Side-chain swaps in a minibinder against an RCK C-terminal domain-containing protein

Target, an RCK C-terminal domain-containing protein from Xanthomonadales: MTGCASLGNPRSNERLGWVKAIIEGAAITDRATHPCVAPLGAGEITAHRWVVVGIPHGRYRRMHTVMLPDAITVAKGDRVLINTADCAVPLRRSE

Starting binder, 65 residues: PSDAEIERTVNEFVNGRLDDFTFHEFLDEIDDSTVANRALFKRLLKERGGYKAYLRKLDEMEAQD

Predicted structure:
Amino acid sequence: MTGCASLGNPRSNERLGWVKAIIEGAAITDRATHPCVAPLGAGEITAHRWVVVGIPHGRYRRMHTVMLPDAITVAKGDRVLINTADCAVPLRRSE
Amino acid sequence: PSDAEIERTVNEFVNGRLDDFTFHEFLDEIDDSTVANRALFKRLLKERGGYKAYLRKLDEMEAQD
């Protein structure tokens, strides 16, 4: 499953995105389609809030659902930094 | 988005003050919006001389993929 983690700085896969939505873990209905959600048990998913992050991709956007750390507050439209290759790297605010 | 937000975005785009990241976010918002909002966006681009630049920008974004 997991290959060797990057030997370099984890932030080298860091992507800038915008907060599209903030959702309760209990509201996530398609868990298997979200790489950062799918490996977790229901208890861990529902214990946290989650952020849908939009990231530019060509002329389109891709959406990533990532855990919102308890200490971080964000709102729709805020800029955030996420690691698209490593769900263990927490979301952080860009501004 | 409101009519004022659409107009402001068009003006910033036409004047070269709109960065690509902000433009992606706006395009996502307008695509999720109403037919009327999308029509207003395109009409304002045409009225303010930005429609060709808009089409070129889409092509540039697609080529970067």

The site consists of target strands carrying W18, K20, P56, R61 and R79, and a loop formed by G58 and R59. The binder's second helix lies against the strands, setting F21, H24, E25 and D28 around target W18, while its D28, D31 and D32 pair with the positive charges of target K20 and R61. The binder's fourth helix meets target R59 through L58, M61 and E62, and its terminal D65 reaches target H57 and G58.

Nothing here is measured in a lab: all structures and outcomes are computed. Each mutant is built on the incumbent, the best design so far, and compared with it. Swaps always refer to the binder.

Q: What does E25F+L27P+L58F do to the starting design?

A: Predicted affinity decreases. In the incumbent, binder E25 rests on target W18, binder L27 grazes target R61, and binder L58 lies against target R59. The mutant cannot be placed reliably, so its contacts are unknown. Proline lacks the backbone NH that a helix needs, making L27P a plausible cause, though the swaps are not tested apart.

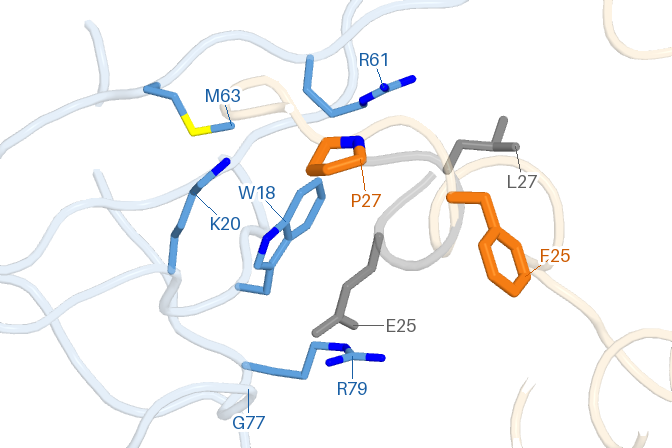
E25F+L27P overlaid on the incumbent's pose, with old side chains in gray, new ones in orange, and target residues including W18 and R61 in blue. Each close-up shows one of several predicted models, with close polar atoms joined by dashes; some don't hold up in repeat predictions, and the text doesn't count them.

Q: How does F21Y fare?

A: It is disfavored by the calculation. Binder F21, in the second helix, nestles among target L16, G17, W18, P56 and R79, and with tyrosine there no dependable complex emerges. The only addition is a hydroxyl, which suggests that this patch has little room for a polar group at the ring's tip.

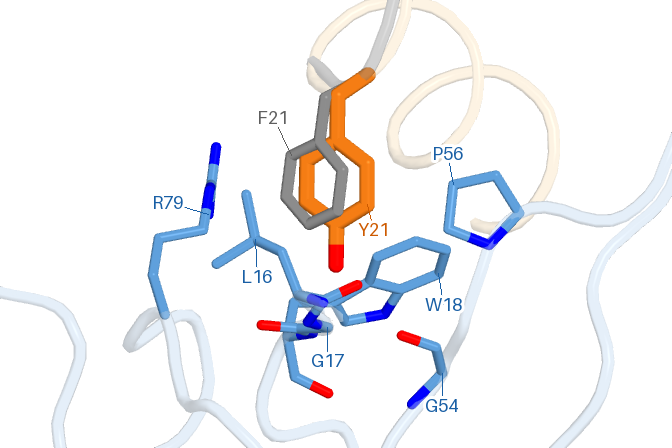
F21Y overlaid on the incumbent's pose, among target L16, G17, W18, P56 and R79.

Q: What follows from H24N+D28S, both in the second helix?

A: Computed binding goes down. Binder H24 touches target W18, P56 and R59 and hydrogen-bonds to the G58 backbone, while binder D28 forms salt bridges with target K20 and R61. The smaller replacements may cover this surface less well, but the mutant's position is uncertain and neither swap can be singled out.

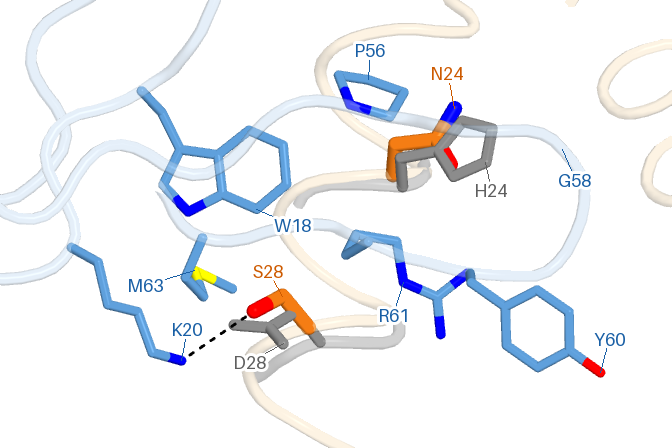
H24N+D28S with target W18, K20, P56, G58 and R61.

Q: How does H24Y+E25S+M61T compare with the incumbent?

A: It comes out behind in the prediction. The swaps alter binder H24 and E25, both neighbors of target W18, along with binder M61, which leans on target R59. No trustworthy arrangement results. Tyrosine may be too long for the histidine's place, and serine and threonine generally support helices less well than the residues they replace.

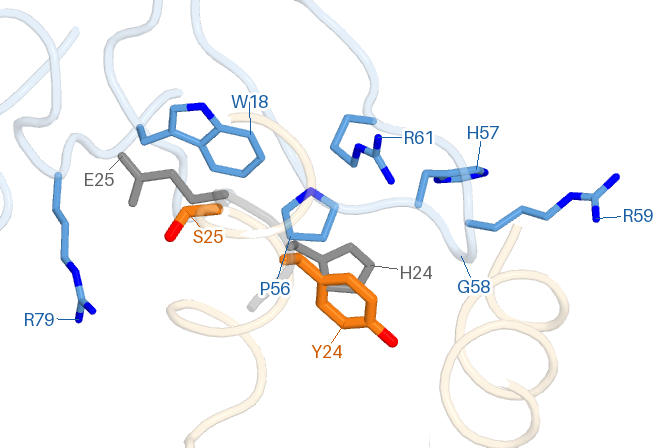
H24Y+E25S beside target W18, P56, G58 and R59.

Q: What is the effect of E25F+L27D?

A: The pair is computed to be unfavorable. Binder E25 lies on target W18 and binder L27 only brushes target R61, and the mutant's contacts cannot be read with confidence. Aspartate in place of leucine might unsettle the binder's own helix, but phenylalanine could also contribute.

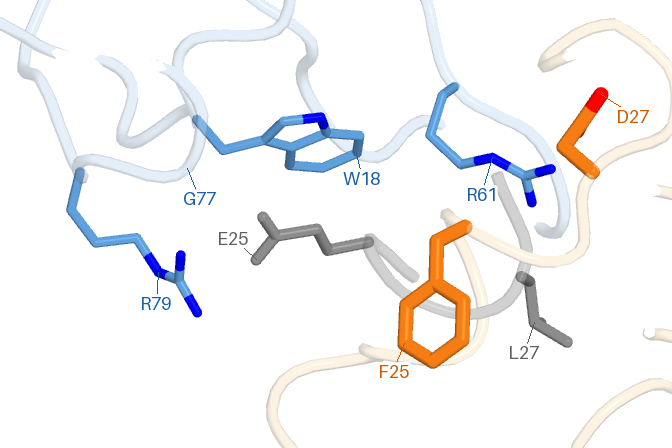
E25F+L27D superimposed on the incumbent's pose, near target W18 and R61.

Q: Where does E25Y+D28S+L55K stand?

A: Predicted affinity is about unchanged, and the starting design remains the incumbent. Binder Y25 keeps the contact with target W18 and also reaches G77. Binder S28 trades salt bridges to target K20 and R61 for a hydrogen bond to K20, while binder E29 pairs with target K20 and K76. Binder H24 loses touch with target R59, and position 55 makes no lasting contact either way. Gains and losses may cancel.

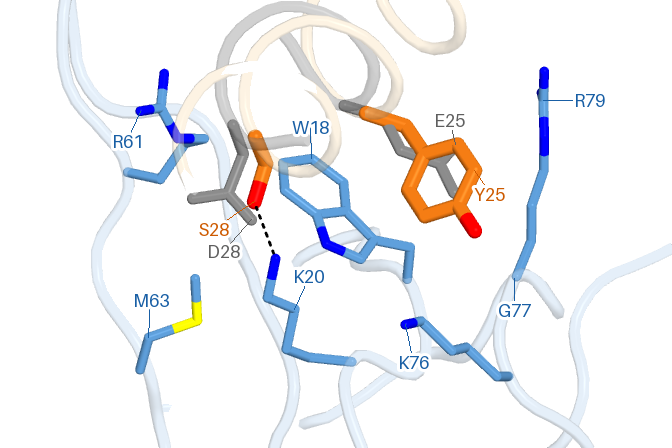
E25Y+D28S with target W18, K20, R61, K76 and G77.

Q: What does E25Y do alone?

A: Predicted affinity increases, and this mutant becomes the incumbent. Glutamate touches only target W18, whereas tyrosine spans W18 and G77, although binder H24 again lets go of target R59. The ring probably covers the flat tryptophan and neighboring glycine better than a carboxylate does. By comparison, D28S+L55K together appear to offset this gain in the previous mutant.

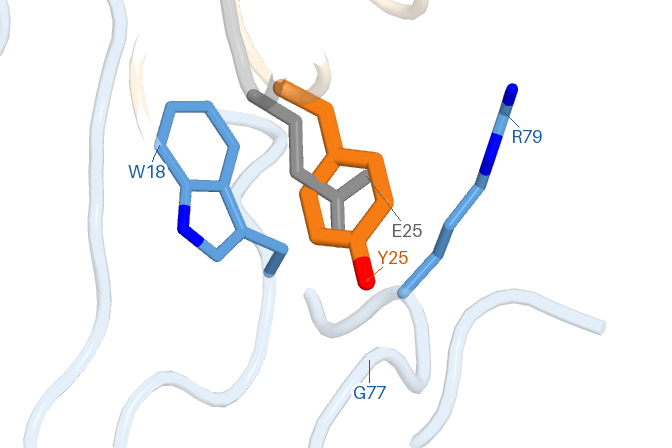
E25Y beside target W18, G77 and R79.

Q: With Y25 in place, what happens with F21E+H24G?

A: Computed binding goes down sharply. Binder F21 and H24 both press on target W18 and P56, and without these rings the prediction finds no convincing fit. A charge facing a largely nonpolar patch and a flexible glycine within a helix are both likely to be costly.

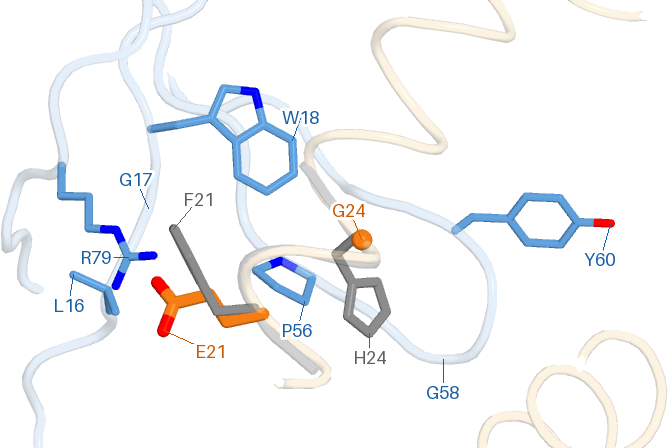
F21E+H24G laid over the incumbent's pose, with target L16, W18, P56 and G58.

Q: How does Y25F+D31L turn out?

A: The calculation strongly disfavors it. Binder Y25, lying on target W18 and G77, loses its hydroxyl, and binder D31 loses the charge that pairs with target R61. The new placement is unresolved. Removing that salt bridge is a reasonable suspect, though the hydroxyl's share is unknown.

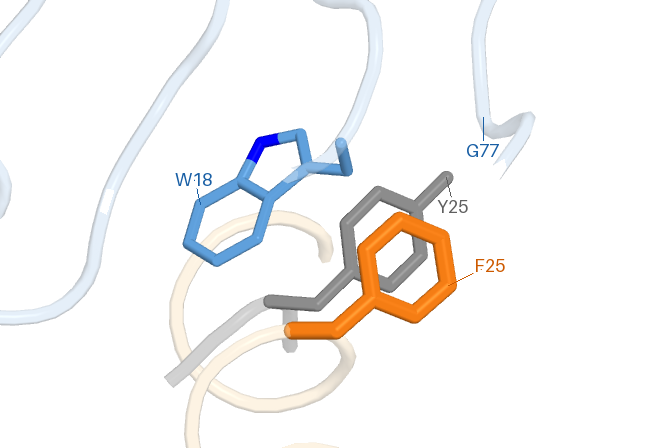
Y25F next to target W18 and G77.

Q: What comes of E62D+D65Y, near the binder's C-terminus?

A: This mutant comes out ahead in the prediction, and both swaps carry forward. Where the incumbent's E62 simply rests against target R59, D62 adds a salt bridge and a hydrogen bond to its backbone. Binder D59 also pairs with that arginine. At binder position 65, a hydrogen bond to target H57 gives way to one with the P56 backbone, plus packing against H57 and G58. The target loop seems more closely held, but the credit cannot be divided.

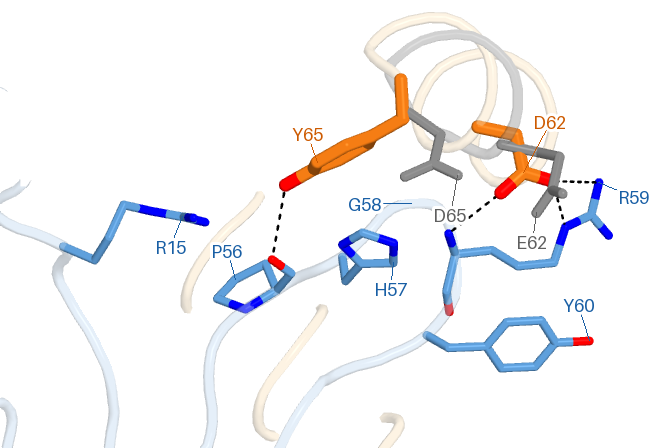
E62D+D65Y with target P56, H57, G58 and R59.

Q: What is the result of H24W+K52E+D62E?

A: Predicted affinity decreases steeply. Binder H24 sits against target W18 and P56, binder D62 holds target R59, and binder K52 has no stable partner on the target. The mutant has no well-defined position. Since earlier designs accommodate E62, crowding by tryptophan is a plausible explanation, though the charge reversal at 52 may matter too.

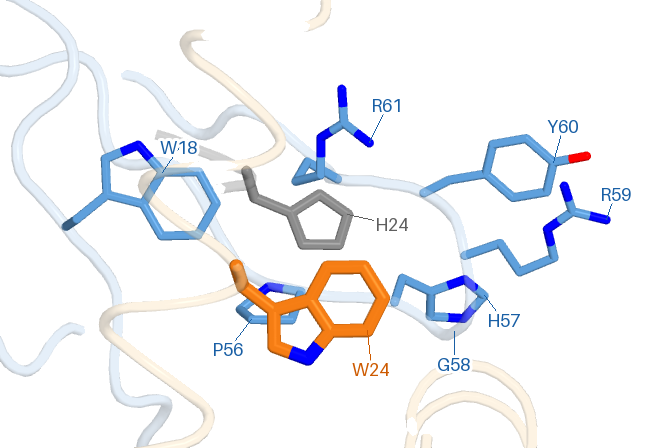
H24W among target W18, P56, G58, R59 and R61.

Q: How does D19N+Y25W perform?

A: It is computed to be unfavorable. Binder W25 still meets target W18 but lacks tyrosine's contact with G77. In a binder loop, N19 gives up the aspartate's faint contact with target R79. Either loss could matter, and the larger ring brings no new target partner.

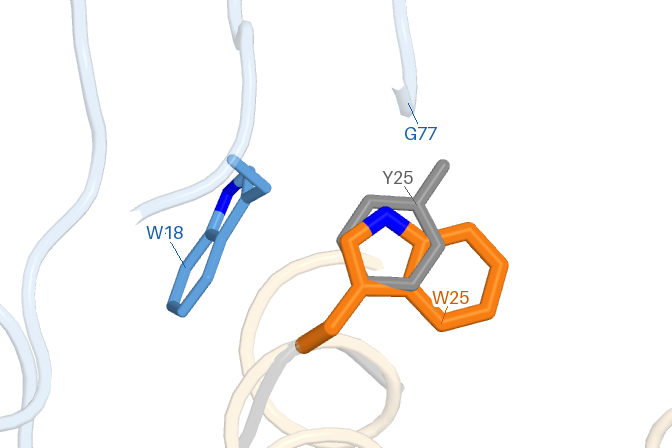
Y25W alongside target W18 and G77.

Q: What does D28S+Y65Q change?

A: Computed binding goes up, making this the incumbent. Binder S28 stays against target W18 and R61 and replaces its salt bridges with a hydrogen bond to target K20, which gains binder E29 as a charged partner. Binder Q65 remains on target H57 and G58 but drops the bond to the P56 backbone. These contacts do not clearly explain the gain.

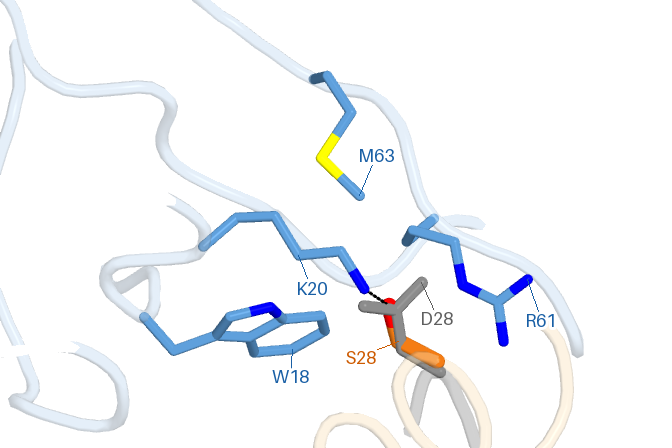
D28S with target W18, K20, R61 and M63.

Q: How does F23L+S28D+I30L, all in the second helix, compare?

A: It is favored by the calculation and takes over as incumbent. Restored binder D28 forms a salt bridge with target K20, and binder H24 gains contact with target R61 and a hydrogen bond to the G58 backbone. Salt bridges from binder D19 to target R79, and from binder E29 to target K20 and K76, disappear. Binder positions 23 and 30 make no persistent target contact before or after, so any effect from them is probably through the helix's own packing.

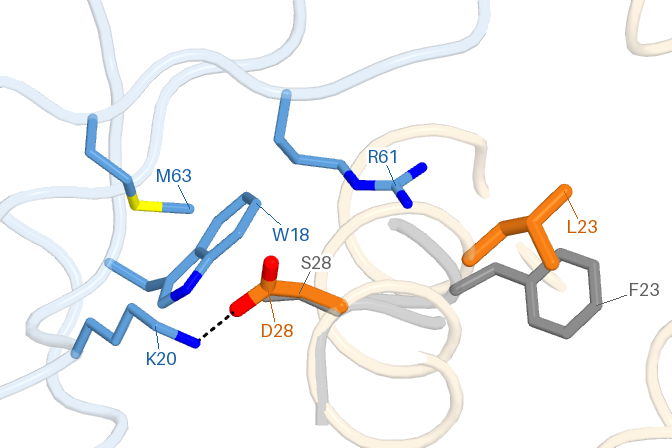
F23L+S28D, shown with target W18, K20 and R61.

Q: What happens with D19P+F21P+D32S?

A: The mutant falls far behind in the prediction. It removes the binder's F21 ring from the patch around target W18 and P56, the D32 charge that pairs with target K20, and the D19 side chain that skims target R79. No credible complex is found. The prolines may also distort the start of the second helix.

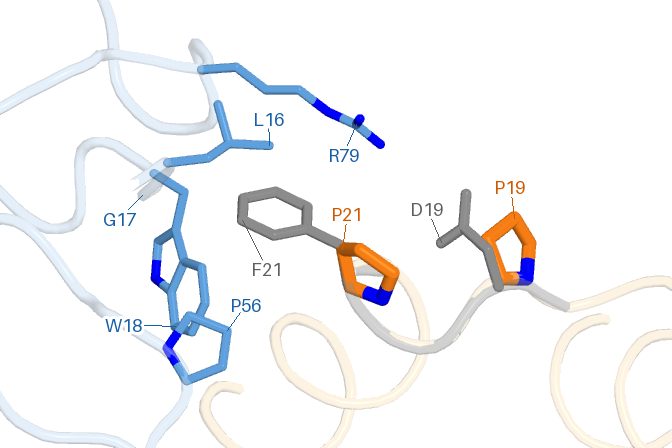
D19P+F21P superimposed on the incumbent's pose, near target L16, W18, P56 and R79.

Q: Where does Y25F+D62H land?

A: Predicted affinity decreases. Binder F25 keeps tyrosine's contacts with target W18 and G77. Binder H62 still touches target R59 but loses the salt bridge and backbone hydrogen bond, and binder D59 loses its bridge to that arginine too. The contacts point toward D62H, without ruling out a cost from the missing hydroxyl.

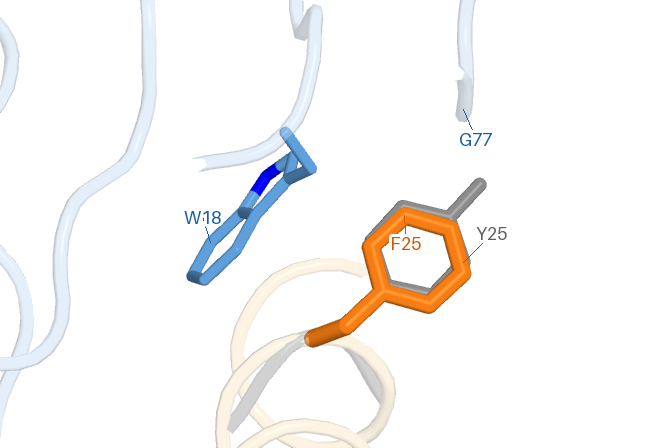
Y25F with target W18 and G77.

Q: What is the effect of L58E+D62W, in the fourth helix?

A: It is computed to be strongly unfavorable. Binder E58 scarcely reaches target R59, where leucine lies against it, and binder W62 touches that arginine without aspartate's polar bonds. Binder H24 also loses contact with it. New salt bridges from binder D19, D28 and E29 to target R79, R61 and K76, respectively, apparently cannot make up for the looser hold on the loop.

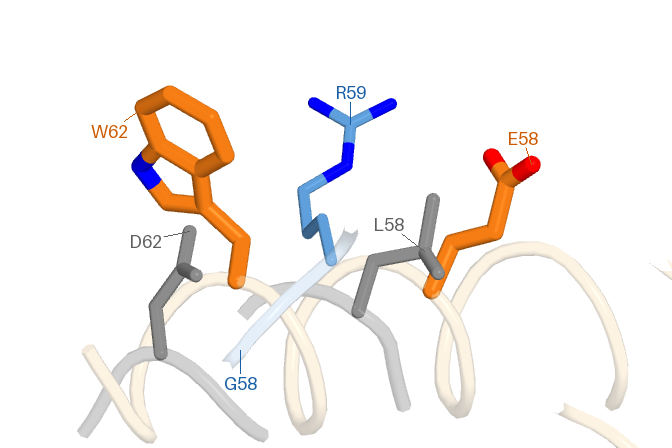
L58E+D62W beside target G58 and R59.

The best design overall is the incumbent established by F23L+S28D+I30L. It differs from the start by F23L+E25Y+I30L+E62D+D65Q and comes out far ahead of it in the prediction, with a confidently modelled interface.

Final binder: PSDAEIERTVNEFVNGRLDDFTLHYFLDELDDSTVANRALFKRLLKERGGYKAYLRKLDEMDAQQ

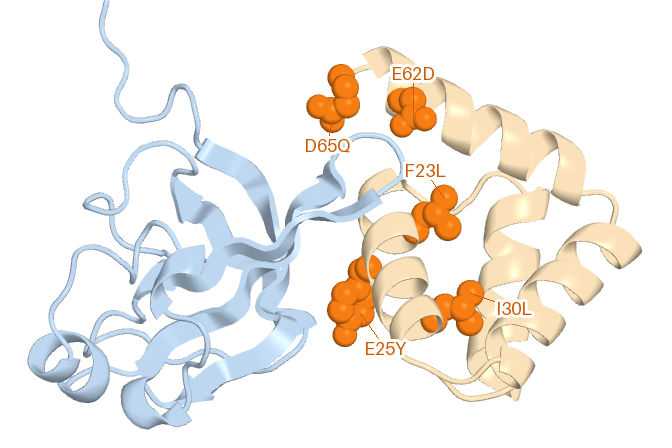
The whole final complex, with the target in pale blue, the binder in pale orange, and side chains that differ from the start as orange spheres.

The predictions favor a binder that surrounds target W18 with rings: phenylalanine at 21, histidine at 24 and tyrosine at 25. Single swaps support the choices at 21 and 25, while H24 is only ever replaced alongside other residues. Around these rings, the basic target surface is matched by binder acids at 28, 31 and 32, facing target K20 and R61, and by a hydrogen bond from binder T22 to target R79. Serine is also workable at 28.

At target R59, the favored arrangement combines nonpolar packing from binder L58 and M61 with charge pairing from binder D59 and D62, while binder Q65 covers target H57 and G58. The predictions argue against a polar group at 21 and, on the less direct evidence of combined swaps, against resizing H24, putting proline or glycine in the second helix, removing the acid at 31, or placing a ring at 62.